# Side-chain swaps in a minibinder against a Pseudomonas Ig-like protein

The target is an Ig-like domain-containing protein from Pseudomonas.

Target sequence: MNPHAACLALLALTLPFLCEPVQASTWQICQMELRIVEVLKQPYPQLQAQVVKVRSKSASVECPAQGSLLTFTPETPDYQATLPRRQWPGKGQSVRVDYRYLDGVCKGDGNSYACRIKHYPLMGR

Starting binder sequence: MKERSNRVAVDDNEGNPSLQILVYEDGELISVEAIPVKDLKKYKIEIEGDYVVFTSKKSKFRVPLEAFNEVARELVEQFL

Folding the sequences together gives this model.
Amino acid sequence: MNPHAACLALLALTLPFLCEPVQASTWQICQMELRIVEVLKQPYPQLQAQVVKVRSKSASVECPAQGSLLTFTPETPDYQATLPRRQWPGKGQSVRVDYRYLDGVCKGDGNSYACRIKHYPLMGR
Amino acid sequence: MKERSNRVAVDDNEGNPSLQILVYEDGELISVEAIPVKDLKKYKIEIEGDYVVFTSKKSKFRVPLEAFNEVARELVEQFL
């Protein structure tokens, strides 16, 4: 008692499986709480922090591990500029960073290669 | 009309820091050029007007000076 309707159902099931979405380059975001442990000077000024908490929307997002040390240059919330040095958090302070990365293609001296672009916008706290 | 802007930053690619030149269009990142810091000596780097000009055997390009953040500017100044 399953005539043409069964055939149509089978075709519908296969069509969704054949149309896998292509993962376009999109920002992957890790919401982090950090505690600043040091200000580094070499090779250029950076913050070193311990990762206290990490949250992401998906297990596939590659976030720094909780408890690990992270070295970064803090940025404005829109990540379009380095945070002015007078506004950098000090040793012992806790901050929120919405770490984000994008996997893309970089060019250098006539060559192309896969690369990851990273931003460390300091959101507050 | 589409708006493009450049941002120049320094990032540590797993122990290989590089100067990254990011091009945004309408707030979306559309291209990146990366020069490992160890390779900056391969470029002739000059300031010409409001631009920083990079010249190598393979390429020549320019980036607005205003696109450089403070860290990136300090780095490039070592090679002028």

All structures and binding effects described here are computed predictions, not experimental measurements.

## 1. R7Q+Q20R

In the starting binder, the first parent, Arg7 on strand 1 hydrogen-bonds to target Gln80, while Gln20 on strand 2 grazes target Arg116 and Ile117. Predicted binding is essentially unchanged, and the parent stays. Gln7 bonds to the backbone of target Tyr79 and Gln80, which may compensate for losing arginine.

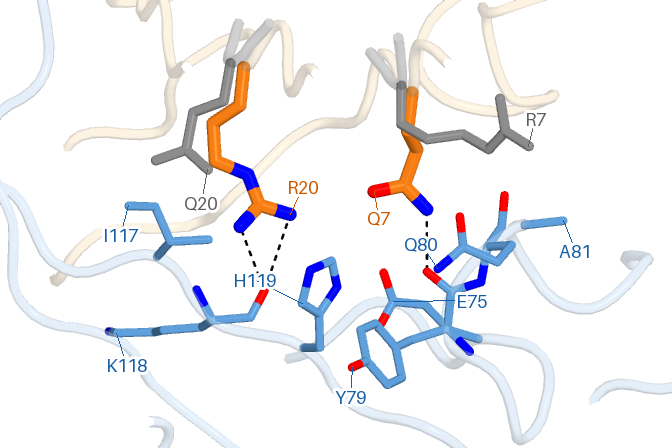
R7Q+Q20R near target Tyr79, Gln80, Ile117 and Lys118, with old side chains gray, new ones orange and target residues blue. Each close-up shows one of several predicted models, with close polar atoms joined by dashes; the text follows the consensus of the predictions, so the two can differ.

## 2. D11R

Binder Asp11, on strand 1, rests against target Lys118. The design is predicted to bind worse and is dropped. No reliable pose emerges, but arginine plausibly repels the lysine.

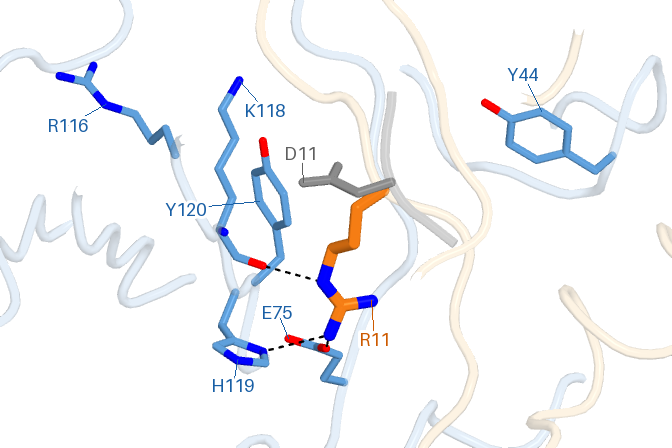
D11R with target Arg116 and Lys118.

## 3. D11I+S56N+E74Q

Binder Asp11 meets target Lys118, loop residue Ser56 hydrogen-bonds to target Asp109, and Glu74 on helix 2 brushes target Pro45. The combination is a predicted loss, with an uncertain pose. Removing the acid beside Lys118 may contribute, although the swaps cannot be separated.

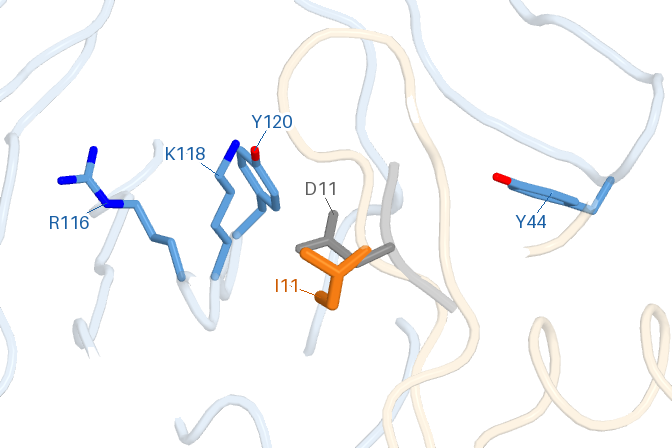
D11I with target Tyr44, Arg116 and Lys118.

## 4. K58D

Lys58, in a binder loop, lies against target Asp109. Reversing its charge is expected to reduce affinity. The new geometry is unresolved, but repulsion between neighboring acids is a likely cause.

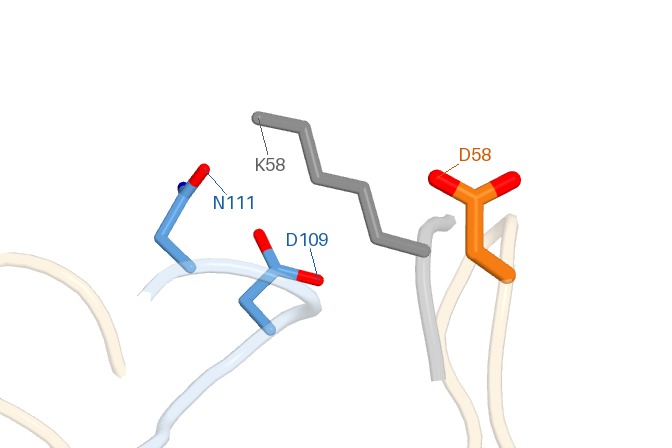
K58D with target Asp109 and Asn111.

## 5. N6H+Y43R

Binder Asn6, on strand 1, has no lasting contact, and loop residue Tyr43 only skims target Asp109. This design is predicted to bind better and becomes the parent. Arg43 forms a salt bridge with Asp109, and binder Leu75 now meets target Tyr44. Since His6 remains unengaged, charge pairing is the likelier explanation, though neither swap is tested alone here.

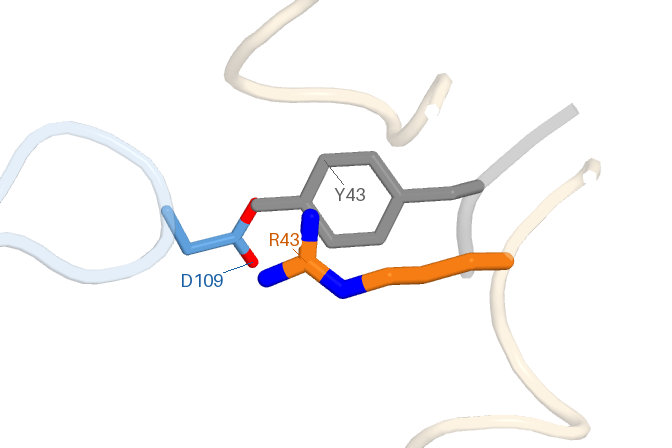
Y43R with target Asp109.

## 6. Q20R+L29I

Binder Gln20 lightly touches target Arg116 and Ile117, and Leu29 on strand 3 sits against Ile117. A large predicted loss follows, without a dependable pose. Q20R is tolerated in design 1, so suspicion falls on isoleucine, whose branch near the backbone may fit poorly.

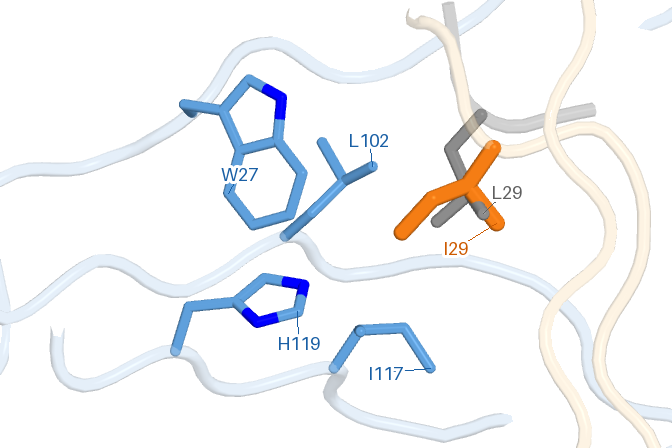
L29I with target Trp27, Leu102 and Ile117.

## 7. E3K

Glu3, in a loop near the binder's amino terminus, makes no persistent contact. The swap is expected to enhance affinity and is carried forward.

Lys3 has no steady partner either, so its contacts do not explain the gain. Elsewhere, binder Ser5, Arg7 and Tyr24 gain contacts with target Gln80, Ala81 and Tyr79, respectively, while contacts with target Lys118, Thr73 and Tyr44 lapse.

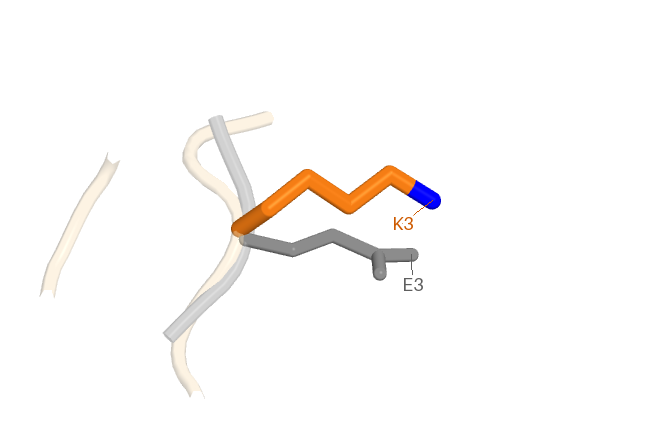
E3K, with the old binder laid onto the new pose and no target residue near enough to draw.

## 8. L29Y+I30L+V71I

Binder Leu29 contacts target Ile117, its neighbor Ile30 is unengaged, and Val71 on helix 2 meets target Tyr44 and Gln46. The design is predicted to bind far more weakly.

Tyr29 reaches target Leu102 as well as Ile117, and Ile71 touches target Tyr44 and Pro45. However, binder Arg43 loses its salt bridge, and Ser5 and Arg7 lose their recently gained contacts. The added bulk may disturb the fit elsewhere.

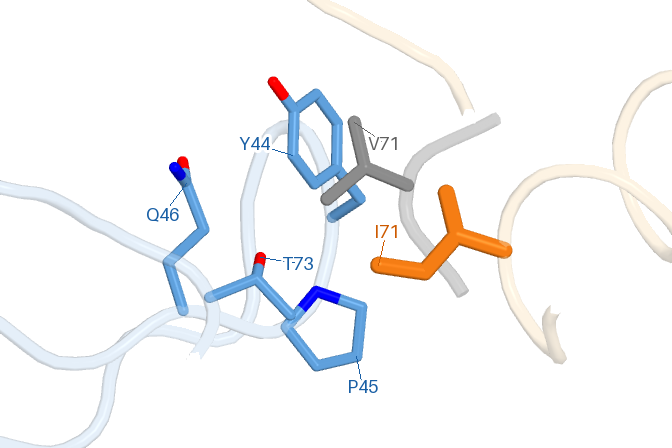
V71I with target Tyr44, Pro45 and Gln46.

## 9. E33S+A34T

On binder strand 3, Glu33 skims target Lys107 through Asp109. Ala34 nestles against target Cys106 and Tyr113, its backbone bonding to Lys107 and Tyr113. The pair is predicted to destabilize the complex. Thr34 keeps the Lys107 bond but loses the Cys106 contact and the Tyr113 bond, perhaps because a branched side chain crowds this site.

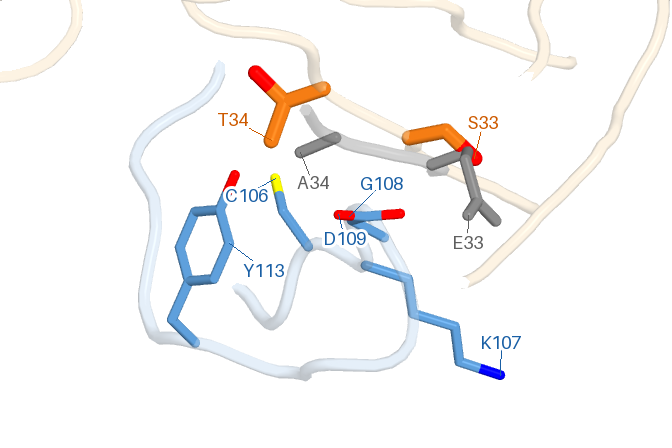
E33S+A34T with target Cys106, Lys107 and Tyr113.

## 10. R43E

Binder Arg43 forms the salt bridge with target Asp109. With glutamate there, the design is predicted to bind worse. Glu43 finds no steady partner, and binder Ser5 and Tyr24 lose contacts around target Gln80. This supports charge pairing as the source of the gain in design 5.

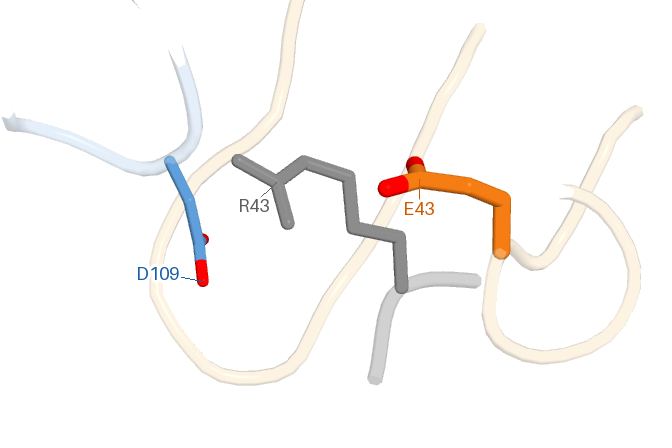
R43E with target Asp109.

## 11. L22E

Leu22, on binder strand 2, makes a hydrophobic contact with target Ile117. The swap is expected to reduce affinity. Glu22 hydrogen-bonds to target His119 instead, which probably cannot repay the lost packing and the cost of partly burying a charge.

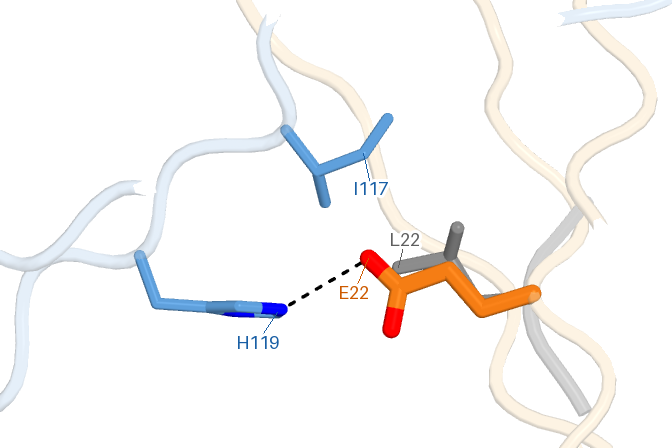
L22E with target Ile117 and His119.

## 12. R7N+D11W+L29V

In this parent, Arg7 pairs with target Glu75, bonds to the target's Tyr79 backbone and lies along its Gln80 and Ala81. Binder Asp11 grazes target Arg116 and Lys118, and Leu29 meets target Ile117. The design is predicted to bind much worse and cannot be placed reliably. Shortening residues 7 and 29 could cost contacts, but no single swap can be blamed.

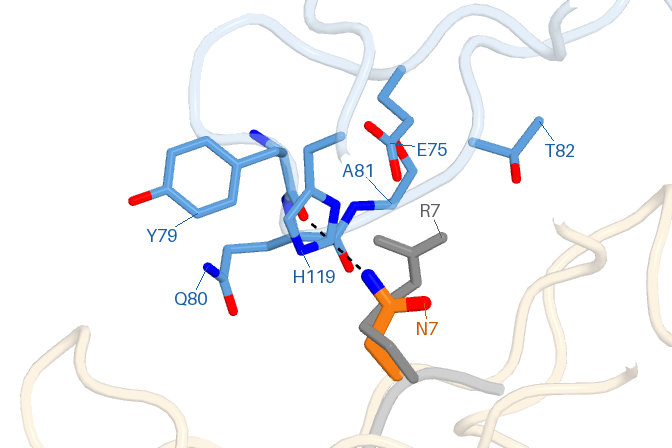
R7N with target Glu75, Tyr79, Gln80 and Ala81.

## 13. N13Y+I21G+P36K

Binder loop residue Asn13 brushes target Arg116 and Lys118, Ile21 on strand 2 has no steady contact, and Pro36 on strand 3 just reaches target Tyr113. Together the swaps are predicted to stabilize the complex, and all enter the parent.

In a shifted pose, Tyr13 lies across target Ala114, Cys115 and Arg116, while binder Lys36 and Ser18 meet target Tyr113. This broader packing may outweigh losing the backbone bond from binder Val32 to target Lys107, and the contacts of binder Ser56 and Lys58 with target Asp109.

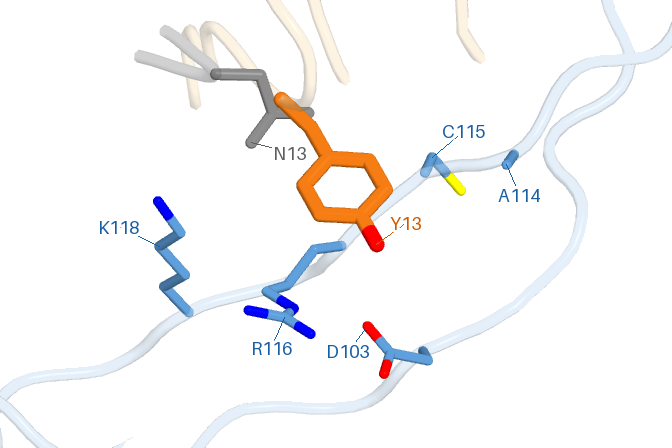
N13Y with target Ala114, Cys115 and Arg116.

## 14. L22F+E77K+Q78M

Binder Leu22 contacts target Ile117, while Glu77 and Gln78 on helix 2 rest on target Pro43 and Tyr44, respectively. The result is a large predicted loss, with no trustworthy pose. Phenylalanine may be too bulky beside Ile117, though the helix swaps could equally be responsible.

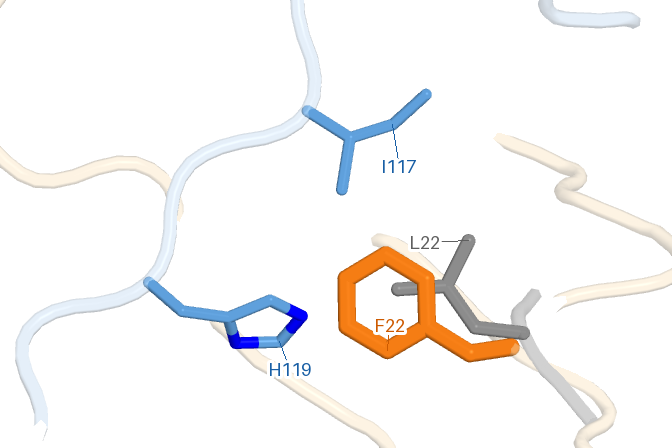
L22F with target Ile117 and His119.

## 15. R7A

Binder Arg7 still engages target Glu75 and Tyr79 through Ala81. Trimming it to alanine is expected to reduce affinity sharply. Ala7 holds no steady contact, the pose moves, and binder Ser18 and Glu77 leave target Tyr113 and Pro43. Arginine therefore appears to anchor the binder's orientation.

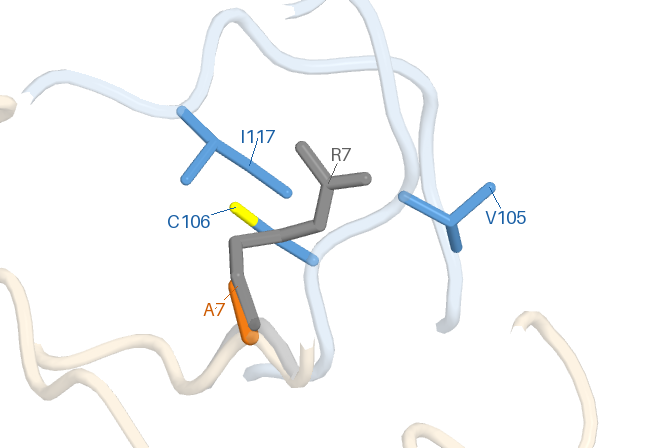
R7A, with the old binder laid onto the new pose, near target Val105, Cys106 and Ile117.

## 16. F79Y

Binder Phe79, on helix 2, has no lasting contact with the target. The design is predicted to bind more tightly and becomes the parent. The new tyrosine is also unengaged, although the backbone of binder Lys36 gains a hydrogen bond to target Tyr113. Any effect is presumably indirect.

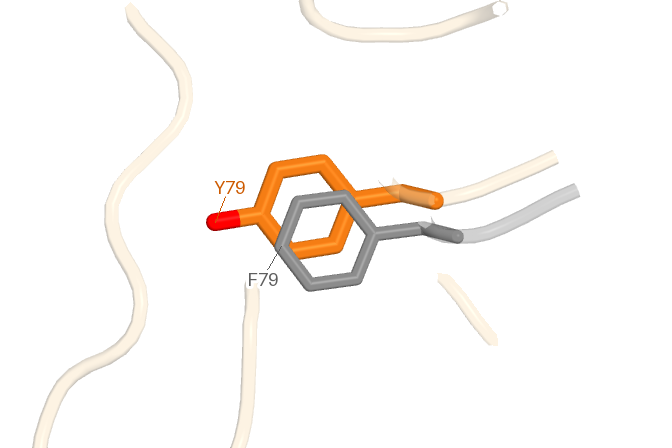
F79Y, with no target residue near enough to draw.

## 17. R7A+S18E

Binder Arg7 holds its network around target Glu75 and Gln80, and Ser18 on strand 2 touches target Tyr113. The pair is predicted to destabilize the complex greatly, leaving the pose undetermined. Given design 15, losing arginine could suffice to explain this.

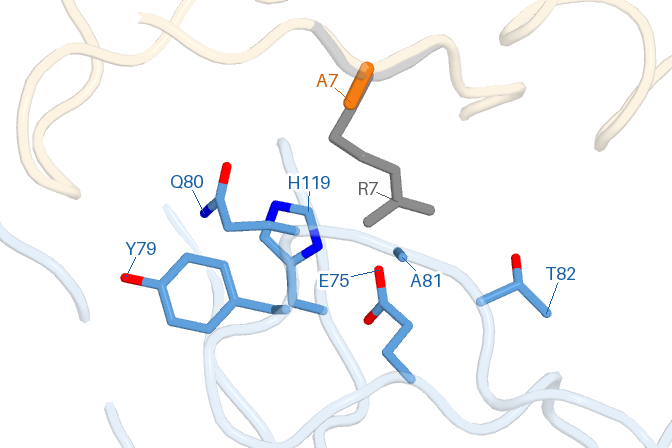
R7A, with the variant laid onto the earlier design's pose, near target Glu75, Tyr79 and Gln80.

## 18. A9I+S18E+V63W

Binder Ala9 on strand 1 and Val63 on strand 6 are unengaged, while Ser18 touches target Tyr113. Predicted affinity is about the same, so the parent stays. In a shifted pose, Glu18 hydrogen-bonds to Tyr113, Ile9 grazes target Lys118 and His119, and Trp63 finds no partner. Backbone bonds are both gained and lost elsewhere, possibly cancelling out.

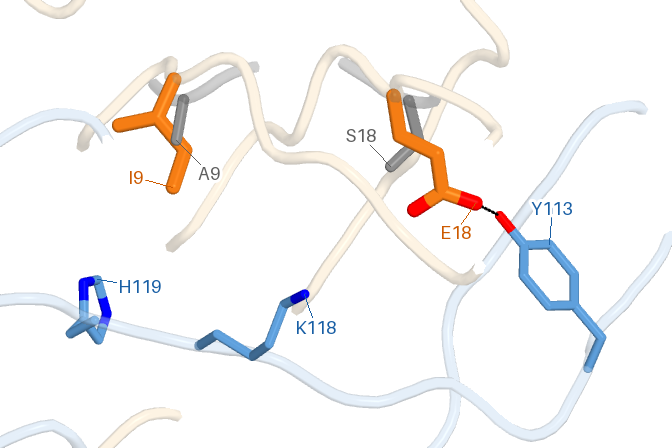
S18E+A9I, with the old binder laid onto the new pose, near target Tyr113, Lys118 and His119.

## What the target asks of a binder

Design 16 is the best overall. It carries E3K+N6H+N13Y+I21G+P36K+Y43R+F79Y and is predicted to bind far better than the start, with a confidently modelled interface.

Final binder sequence: MKKRSHRVAVDDYEGNPSLQGLVYEDGELISVEAIKVKDLKKRKIEIEGDYVVFTSKKSKFRVPLEAFNEVARELVEQYL

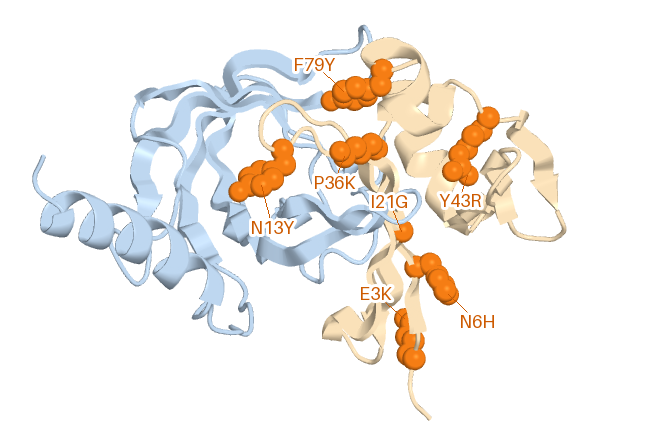
The final complex, with the target pale blue, the binder pale orange and side chains that differ from the start as orange spheres.

The predictions most clearly favor complementary charges: binder Arg7 for target Glu75 and the loop around Gln80, Arg43 for target Asp109, and Asp11 for target Lys118. They also favor leucine at binder position 22 against target Ile117.

Combined swaps give weaker support for binder Leu29 near target Trp27, a small Ala34 against target Cys106, an aromatic Tyr13 across target Ala114 through Arg116, and Lys36 on target Tyr113. Binder Tyr24, never swapped, bonds to target His119, and helix 2 covers target Pro43 and Tyr44. Binder Lys3 and Tyr79 bring predicted gains without steady contacts.

The predictions disfavor trimming Arg7 to alanine, placing acids at binder positions 22, 43 or 58, and putting arginine at 11. Every design that replaces Leu29 also shows a large predicted loss, although other swaps always accompany it.